Charge and grease on one small surface: designing a minibinder for a bacterial synthase

The target is L-threonylcarbamoyladenylate synthase from Bacteria, an enzyme that helps make a modified base found in transfer RNA. The site poses a mixed chemical problem. Its strands offer greasy side chains (I90, I173, V180, I181) right beside positively charged ones (R171, R182), with K54 in a nearby loop. Other loops add G134, P136, Y137 and the negatively charged D183. A binder must cover the grease without leaving the charges unanswered.

Target sequence: MINFDKEVDKCVEILKNGGIILYPTDTIYGIGCDSYNFKAMENVNKLKGSNPSKPLIHLMNSLKMVEIYLKQIPDIAKKSLTGANPTTVIFNNLNNNQLNHKSIAIRIPKNKFCLSIIDKLNRPLTSTSANLSGSPYPKSKADINKKIIHGVDYFVETIDNDNLRPSRIIRIIDEKNYTVIRD

The starting design is a 65-residue minibinder that meets the site with two helices. In helix 1, E7 and E11 form salt bridges with the target's R171, E14 with K54, and E18 with R182. Between them, L4 packs on I173 and F12 on I181, while N22 reaches P136 and Y137. Helix 2 adds N34 against V180 and Y38 against I173 and T179.

Starting design: SEELQKEIAEEFIEAYREAFENGDDAEMKRIYDNFYKYMGENGSPFYKKVLKKLSDIGYVPSDEQ

This is the structural model for those sequences.
């Protein structure tokens, strides 16, 4: 618990200063930054060798937080966001807000570490897989490419990932309709 | 709308590319089947363009729908 709390506080400090963290999730290892920091988001993508403007997943701690950014959340999306199977849900019905994108990919993580960071940051945490573009995502800490490890501002080494499988992805079309992008 | 369909097309292409990069042929097939259901069966104007992009990434035969 002391190690847990220290790691959370360190991550929040890094994120508030526009830094990038490599951290465990309830799916695969992620790299991310403060969702409100556009430059940090570009830097995440540059580290991966991706288009700097490539959309990232936004991790949020609750439906209450999600409701800040969306005009409404269809019931199927609420079930998917809060269900046991980690699911990323893509929406295009955003409120006029700080994230201000035409569409947004949102996930509510299951693991306490991510939730604790988001709680203390009080902002969404961006997430993308901890691999260089064109390479497979890492199956363990040992598989994470050294360019990623050396390119982030902080690597959470002492807390393990809960799982090693990517999330399910669905895209909301309207109140009643959605499509499965990835199972 | 056309803009929404374009966004969904890119989401399918990106998911398919990631599955290919991970060597996950089963996931590639599942993504292709979902793409076909959404865009092929509905006659989307983006269907042929997306199909070409998926084929350019890597082909997994979908011989039993």
């Amino acid at each position: 618990m002391i190690n847990f709390d220290k790691e959370v506080d360190k991550c929040v400090e890094i994120l508030k200063n526009g830094g990038i963290i490599l951290y465990p999730t309830d799916t695969i290892y992620g790299i991310g930054c403060d969702s409100y920091n556009f430059k940090a988001m570009e830097n995440v993508n540059k580290l991966k060798g991706s288009n700097p403007s490539k959309p990232l997943i936004h991790l949020m701690n609750s439906l209450k937080m999600v409701e800040i950014y969306l005009k409404q959340i269809p019931d199927i999306a609420k079930k998917s966001l809060t269900g046991a199977n980690p699911t990323t849900v893509i929406f295009n019905n955003l409120n006029n807000n700080q994230l201000n994108h035409k569409s947004i990919a949102i996930r509510i993580p299951k693991n306490k570490f991510c939730l604790s960071i988001i709680d203390k940051l009080n902002r969404p945490l961006t997430s993308t897989s901890a691999n260089l573009s064109g390479s497979p995502y890492p199956k363990s800490k040992a598989d994470i490419n050294k360019k990623i490890i050396h390119g982030v501002d902080y690597f959470v080494e002492t807390i393990d990932n809960d799982n090693l499988r990517p999330s399910r992805i669905i895209r909301i079309i309207d109140e009643k309709n959605y499509t499965v992008i990835r199972d | 709308s056309e803009e929404l369909q374009k966004e969904i097309a890119e989401e399918f292409i990106e998911a398919y590319r990631e599955a290919f990069e991970n060597g996950d042929d089963a996931e590639m097939k599942r993504i292709y089947d979902n793409f076909y259901k959404y865009m092929g069966e509905n006659g989307s104007p983006f269907y042929k363009k997306v199909l070409k992009k998926l084929s350019d990434i890597g082909y997994v035969p979908s011989d039993e729908q």

No assay was run; the structures, and every effect on binding, are a model's predictions. Each round tries a swap on the parent, the best design so far, and the parent changes only when a swap beats it.

What happens with E18→Y in helix 1? The parent's E18 forms a salt bridge with the target's R182, and the swap puts a neutral aromatic ring there.

Prediction: the variant is far inferior by the score, and the parent stays. The model can't place the variant with confidence, so there are no new contacts to read. A likely reason is that tyrosine has no negative charge to pair with R182.

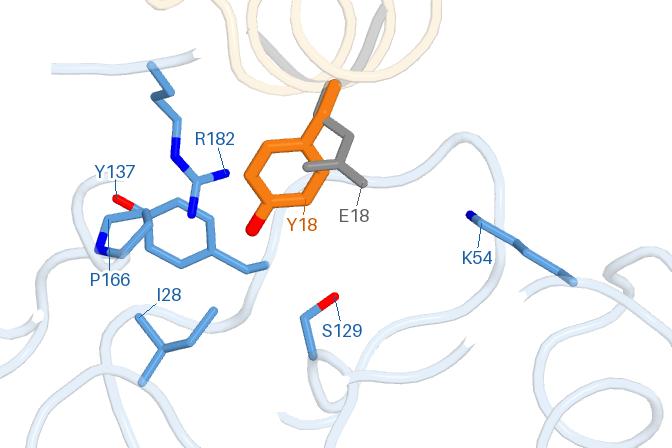
E18→Y in close-up, with the old side chain gray, the new one orange and target residues including K54, Y137 and R182 blue, the variant laid onto the earlier design's pose. Each close-up shows one of several predicted models, with close polar atoms joined by dashes; the discussion ignores those that don't recur across predictions.

What does S62→E do, near the end of the chain? S62 sits in a loop and has no steady contact with the target. The swap adds a negative charge.

Prediction: binding is strongly diminished, and the parent is kept. The binder's placement becomes uncertain. As S62 touches nothing on the target, the contacts don't explain the drop.

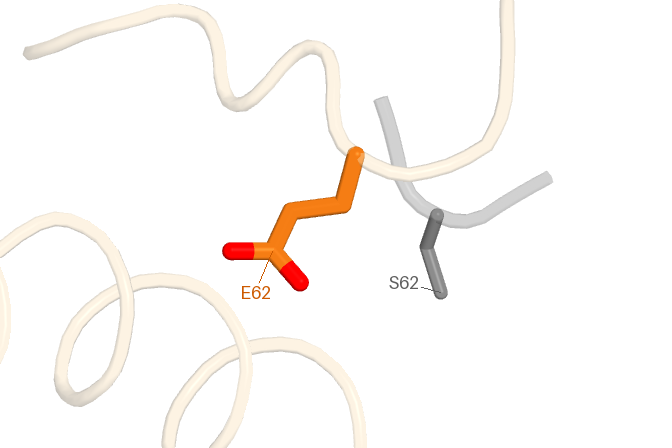
S62→E, with the variant laid onto the earlier design's pose and no target residue close enough to be drawn.

How does E11→N fare? In the parent, E11 packs on the target's I90, R171 and I181 and forms a salt bridge with R171. Asparagine is polar but uncharged, and a little shorter.

Prediction: the effect is strongly negative, and the parent is unchanged. No reliable pose emerges for the variant. The lost charge opposite R171 probably matters.

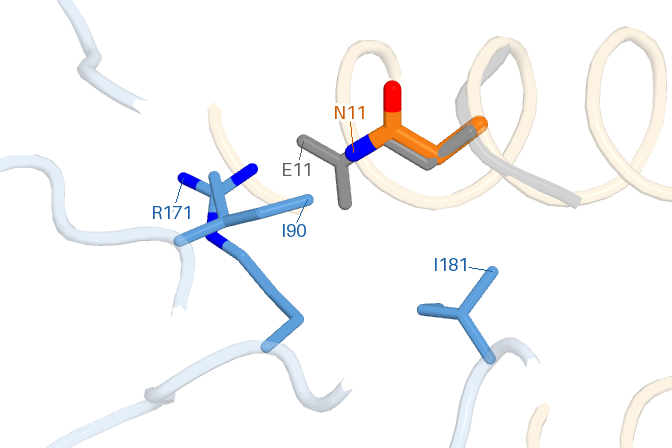
E11→N beside the target's I90, R171 and I181, with the variant laid onto the earlier design's pose.

Can a small hydroxyl side chain serve at position 7? The swap is E7→S, one helical turn before E11. E7 also forms a salt bridge with the target's R171.

Prediction: by the score, the variant is far inferior, and the parent remains. Again the model finds no placement it trusts. Serine is short and neutral, so it likely can't replace the pairing with R171.

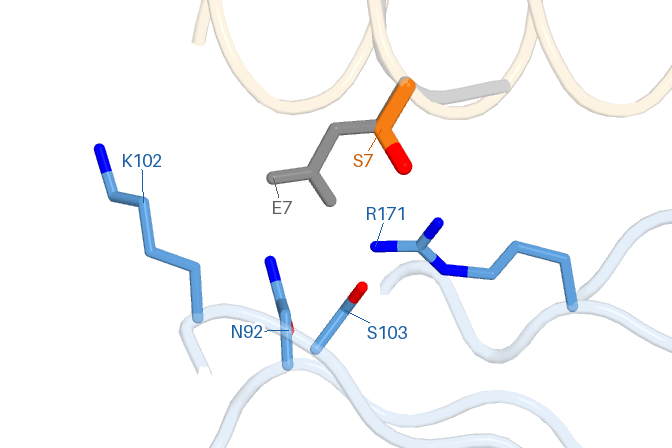
E7→S near the target's N92, K102, S103 and R171, with the variant laid onto the earlier design's pose.

What if helix 2 gains a negative charge through N34→D? N34 packs on the target's V180, and the new side chain is almost the same size.

Prediction: this swap greatly diminishes binding and is not carried forward. The pose is no longer confident. With size nearly constant, charge is the main difference, and the target's own negative D183 lies close by, so repulsion is a plausible cause.

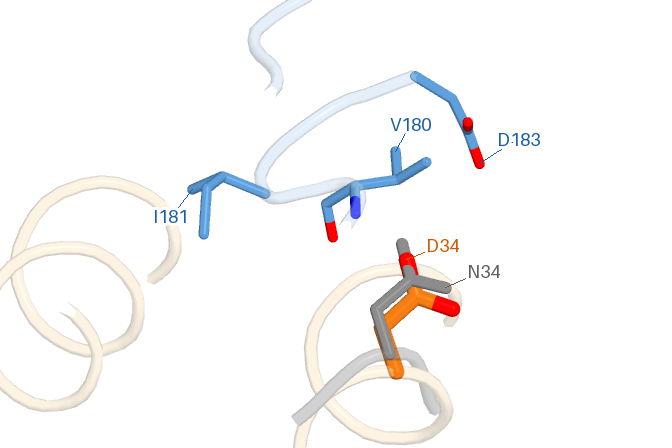
N34→D near the target's V180, I181 and D183, with the variant laid onto the earlier design's pose.

Does it matter if an acid is one carbon shorter? E21→D tests this near the end of helix 1, where E21 packs on the target's G134. The charge stays the same.

Prediction: the variant is far superior by the score and becomes the new parent. D21 still packs on G134, just as E21 did. The listed contact is the same, so it can't account for so large a gain.

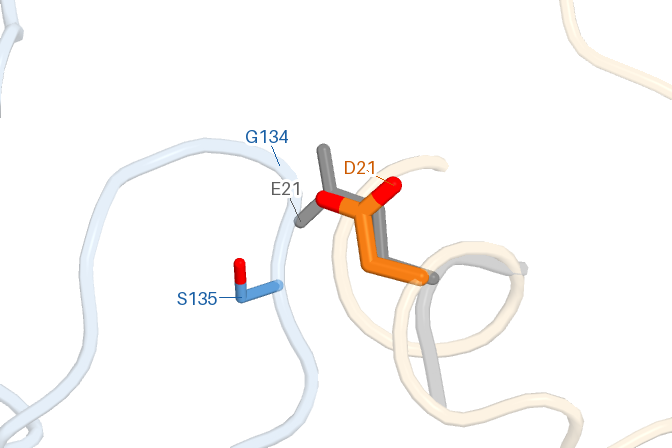
E21→D beside the target's G134 and S135.

Now that the parent carries D21, how does E11→L do? E11 still packs on I90, R171 and I181 and pairs with R171. Leucine is greasy, like two of those three neighbors.

Prediction: the effect is strongly negative, so the D21 parent stays. The model has no confident pose to offer. Leucine may suit the isoleucines, but it leaves R171 without its charged partner.

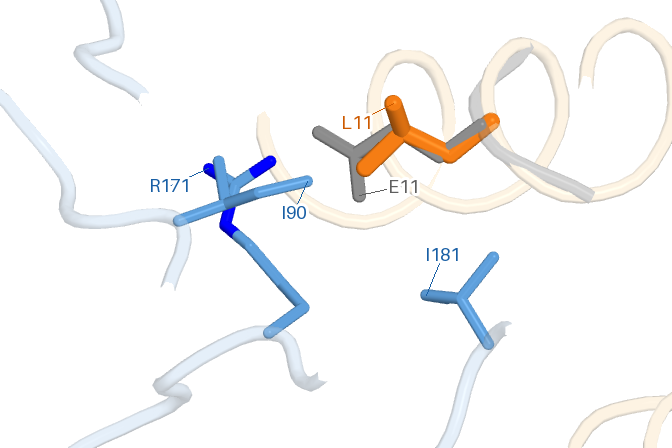
E11→L beside the target's I90, R171 and I181, with the variant laid onto the earlier design's pose.

What does a charge reversal do away from the interface? E41→K changes a loop residue that has no steady contact with the target.

Prediction: the swap boosts binding, a plain gain, and K41 joins D21 in the new parent. K41 makes no steady contact with the target either, so the contacts leave the improvement unexplained.

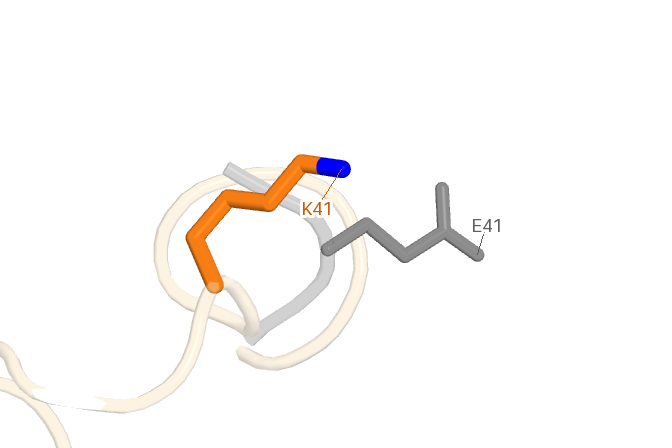
E41→K, with no target residue close enough to be drawn.

What about a charge reversal inside the interface, E14→R? The parent's E14 packs on the target's K54 and forms a salt bridge with it.

Prediction: the variant is far inferior by the score, and the parent holds. Its pose can't be modelled with confidence. Arginine and K54 are both positive, so an attraction has probably turned into a repulsion.

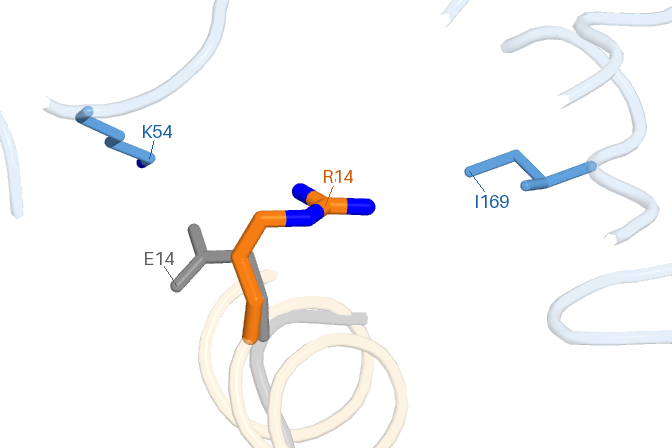
E14→R near the target's K54 and I169, with the variant laid onto the earlier design's pose.

Could a large aromatic ring do more at position 11? The swap is E11→W. In the current parent, E11 packs on I90 and I181 and forms its salt bridge with R171.

Prediction: binding is greatly diminished, and the parent stays. Here the new contacts are visible. W11 packs on P55, L56, I57, I90, A105 and I169, while E3 gains K102, E10 gains P55, and E7 makes a hydrogen bond to the backbone of S103. In exchange, the salt bridges from E7 and E11 to R171 and from E14 to K54 vanish, as does E27's packing on R182. The added greasy contact apparently doesn't repay the lost charge pairs.

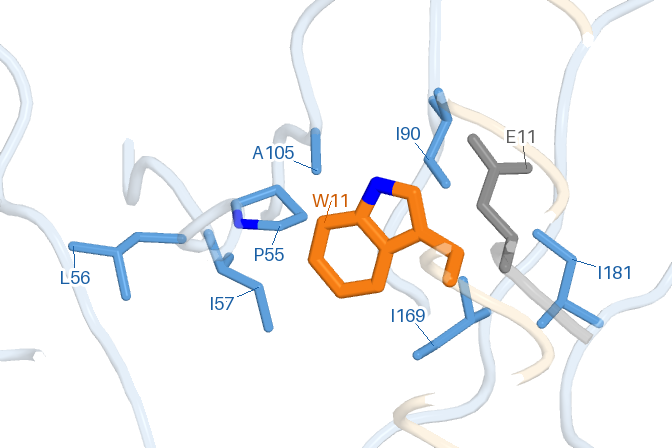
E11→W among target residues including P55, L56, I57, I90, A105 and I169.

Is there room for a ring at position 4? L4→F replaces one greasy side chain with a larger one, where L4 packs on the target's N92 and I173.

Prediction: the two designs are about level by the score, so the parent keeps L4. F4 packs on the same two residues, N92 and I173. Both side chains are hydrophobic, which likely explains why the site accepts either.

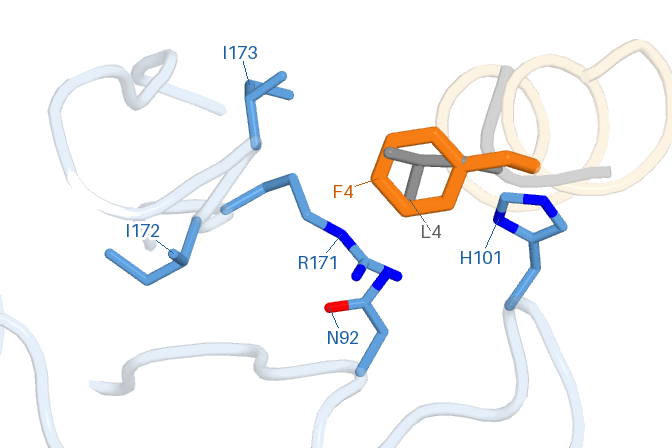
L4→F near target residues including N92, H101, R171 and I173.

And if helix 2 trades its aromatic residue for a charged one, Y38→K? Y38 packs on the target's I173 and T179.

Prediction: the effect is strongly negative, and the parent is unchanged. The binder takes up a different pose, in which K38 has no steady contact with the target. Lysine's charge probably suits the surface around I173 poorly, and it lacks tyrosine's ring.

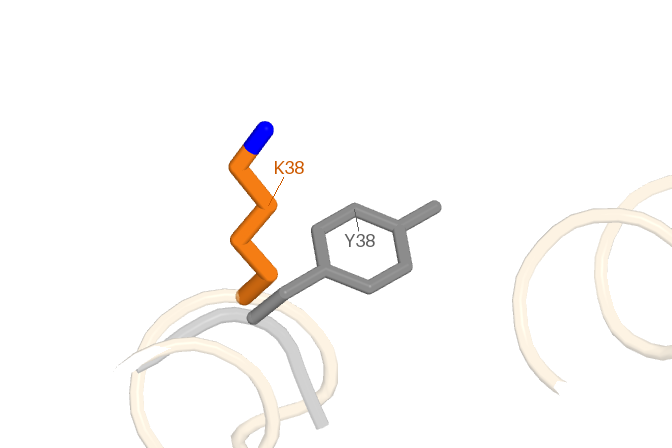
Y38→K, with the old binder laid onto the new pose and no target residue close enough to be drawn.

Does E11→N read differently now that the parent has D21 and K41? This is the same swap as before on a changed background, again replacing the residue that packs on I90 and I181 and pairs with R171.

Prediction: it is far inferior by the score once more, and the parent stays. The model again fails to settle on a pose. The earlier inference still fits: asparagine is polar, but it can't supply the charge.

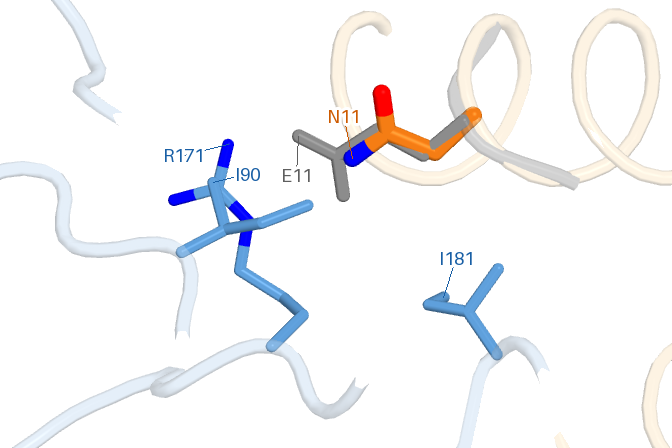
E11→N on the later parent, beside the target's I90, R171 and I181, with the variant laid onto the earlier design's pose.

What if N22→L makes the end of helix 1 greasier? N22 packs on the target's P136 and Y137, and its side chain makes a hydrogen bond to the backbone of Y137.

Prediction: binding drops sharply, and the swap is dropped with it. L22 still packs on P136 and Y137, and E11 gains packing on R171, but the hydrogen bond is gone. Leucine's side chain can't form one, which is the likeliest cost.

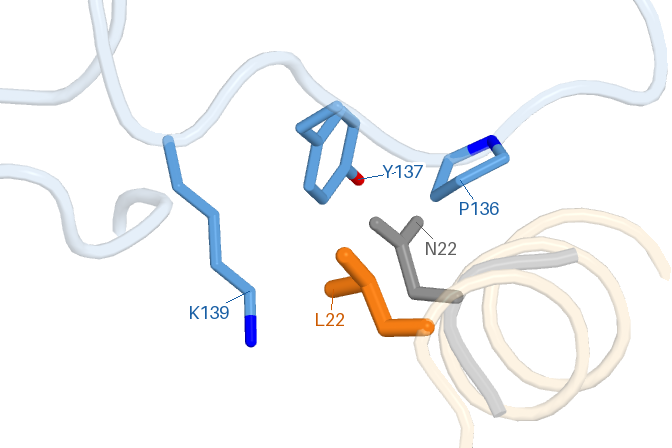
N22→L beside the target's P136, Y137 and K139.

Can a long, flexible, uncharged side chain stand in at position 11? The swap is E11→M, at the residue that packs on I90 and I181 and pairs with R171.

Prediction: the variant is far inferior by the score, and the parent remains. M11 does pack on I90, R171 and I181, but the salt bridge is lost and the whole pose shifts. Touching R171 seems to be no substitute for balancing its charge.

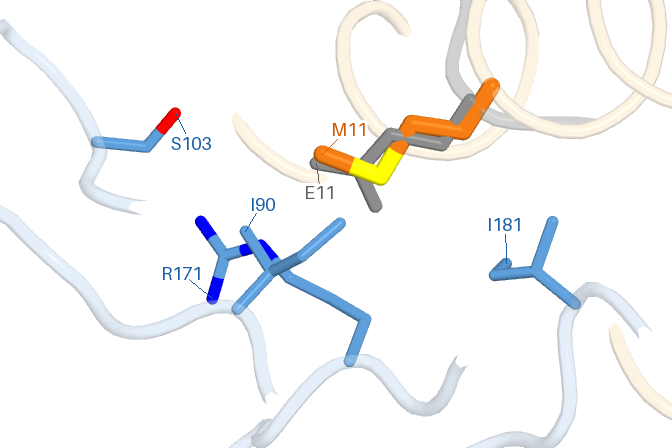
E11→M near the target's I90, S103, R171 and I181.

How does position 34 take a positive charge? N34→K changes a residue that now packs on V180 and makes a hydrogen bond to the target's D183.

Prediction: the effect is strongly negative, and N34 stays in the parent. No trustworthy pose results. Opposite charges might have been expected to attract here, yet lysine is longer than asparagine and also brings a positive charge near R182, which may count against it.

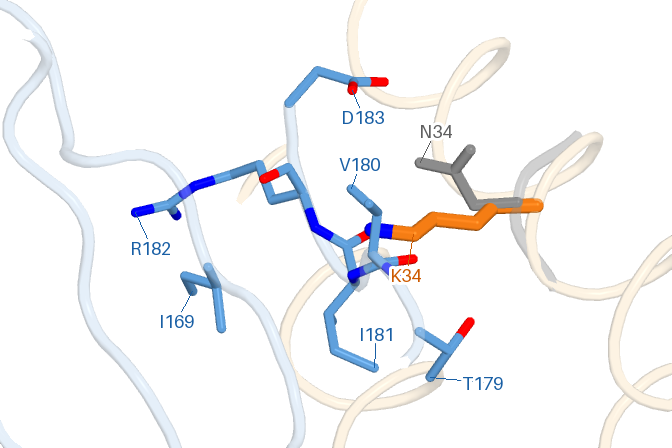
N34→K near target residues including V180, R182 and D183, with the variant laid onto the earlier design's pose.

What does E7→P do in the middle of helix 1? E7 now makes a hydrogen bond to the target's S103 as well as its salt bridge with R171.

Prediction: binding is greatly diminished, and the parent is kept. The model can't position the variant confidently. Proline, like serine earlier, has no charge to offer R171, and it also tends to disrupt helices.

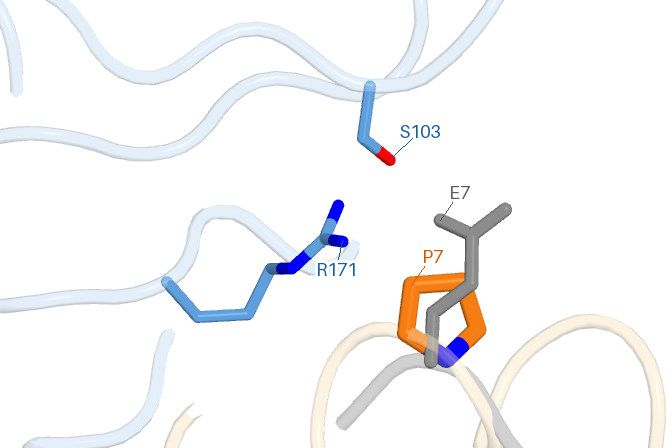
E7→P beside the target's S103 and R171, with the variant laid onto the earlier design's pose.

Can position 8 be polar? I8→S replaces a greasy side chain that packs on the target's R171 with a small hydroxyl one.

Prediction: the variant is far inferior by the score, and the parent stands. Its pose is not confident. Serine offers much less surface to pack with, which probably weakens this part of helix 1.

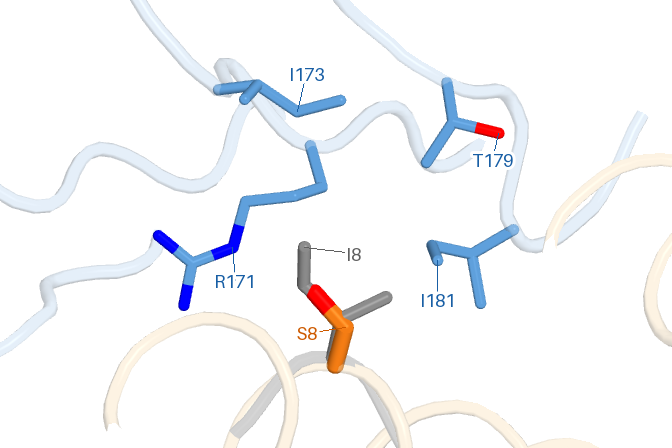
I8→S near the target's R171, I173, T179 and I181, with the variant laid onto the earlier design's pose.

The overall best is therefore the parent with two swaps, E21→D and E41→K. It is far superior to the starting design by the score, and its modelled interface is confident.

Final design: SEELQKEIAEEFIEAYREAFDNGDDAEMKRIYDNFYKYMGKNGSPFYKKVLKKLSDIGYVPSDEQ

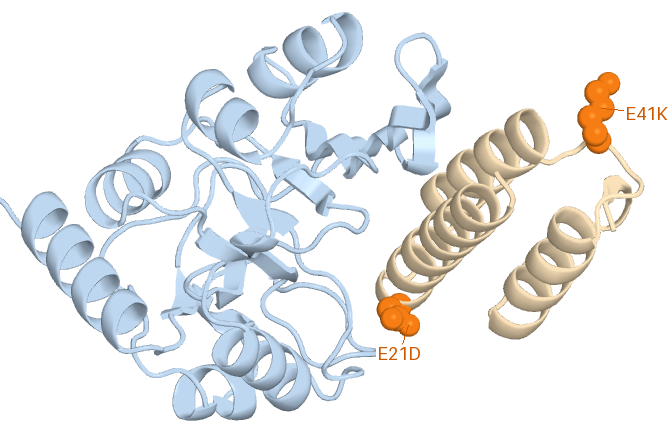
The whole final complex, with the target pale blue, the binder pale orange and the side chains that differ from the start shown as orange spheres.

What does this target want from a binder? The predictions favor a first helix lined with acids. Positions 7 and 11 face R171, position 14 faces K54 and position 18 faces R182, and each is best left as glutamate among the side chains tried. Position 11 is the most thoroughly tested: asparagine, leucine, tryptophan and methionine all fall far behind, even where the greasy ones gain or keep packing. Avoid neutral replacements at 7, 11 and 18, and a positive one at 14.

Between the acids, the predictions favor grease in specific places. Position 4 takes leucine or phenylalanine about equally well against N92 and I173. Position 8 favors isoleucine over serine, and position 38 favors tyrosine over lysine against I173 and T179.

Two positions call for a neutral polar side chain. N22 pairs its packing on P136 and Y137 with a hydrogen bond to the backbone of Y137, and leucine keeps only the packing. N34 sits by V180 and D183, where both a negative and a positive replacement do badly.

Some lessons come without a mechanism. Aspartate is strongly favored over glutamate at position 21, beside G134, though the contact looks the same. Lysine is favored at 41 and glutamate disfavored at 62, though neither position touches the target. Positions outside the interface are therefore worth testing too, with their effects treated as open questions until a binding experiment is done.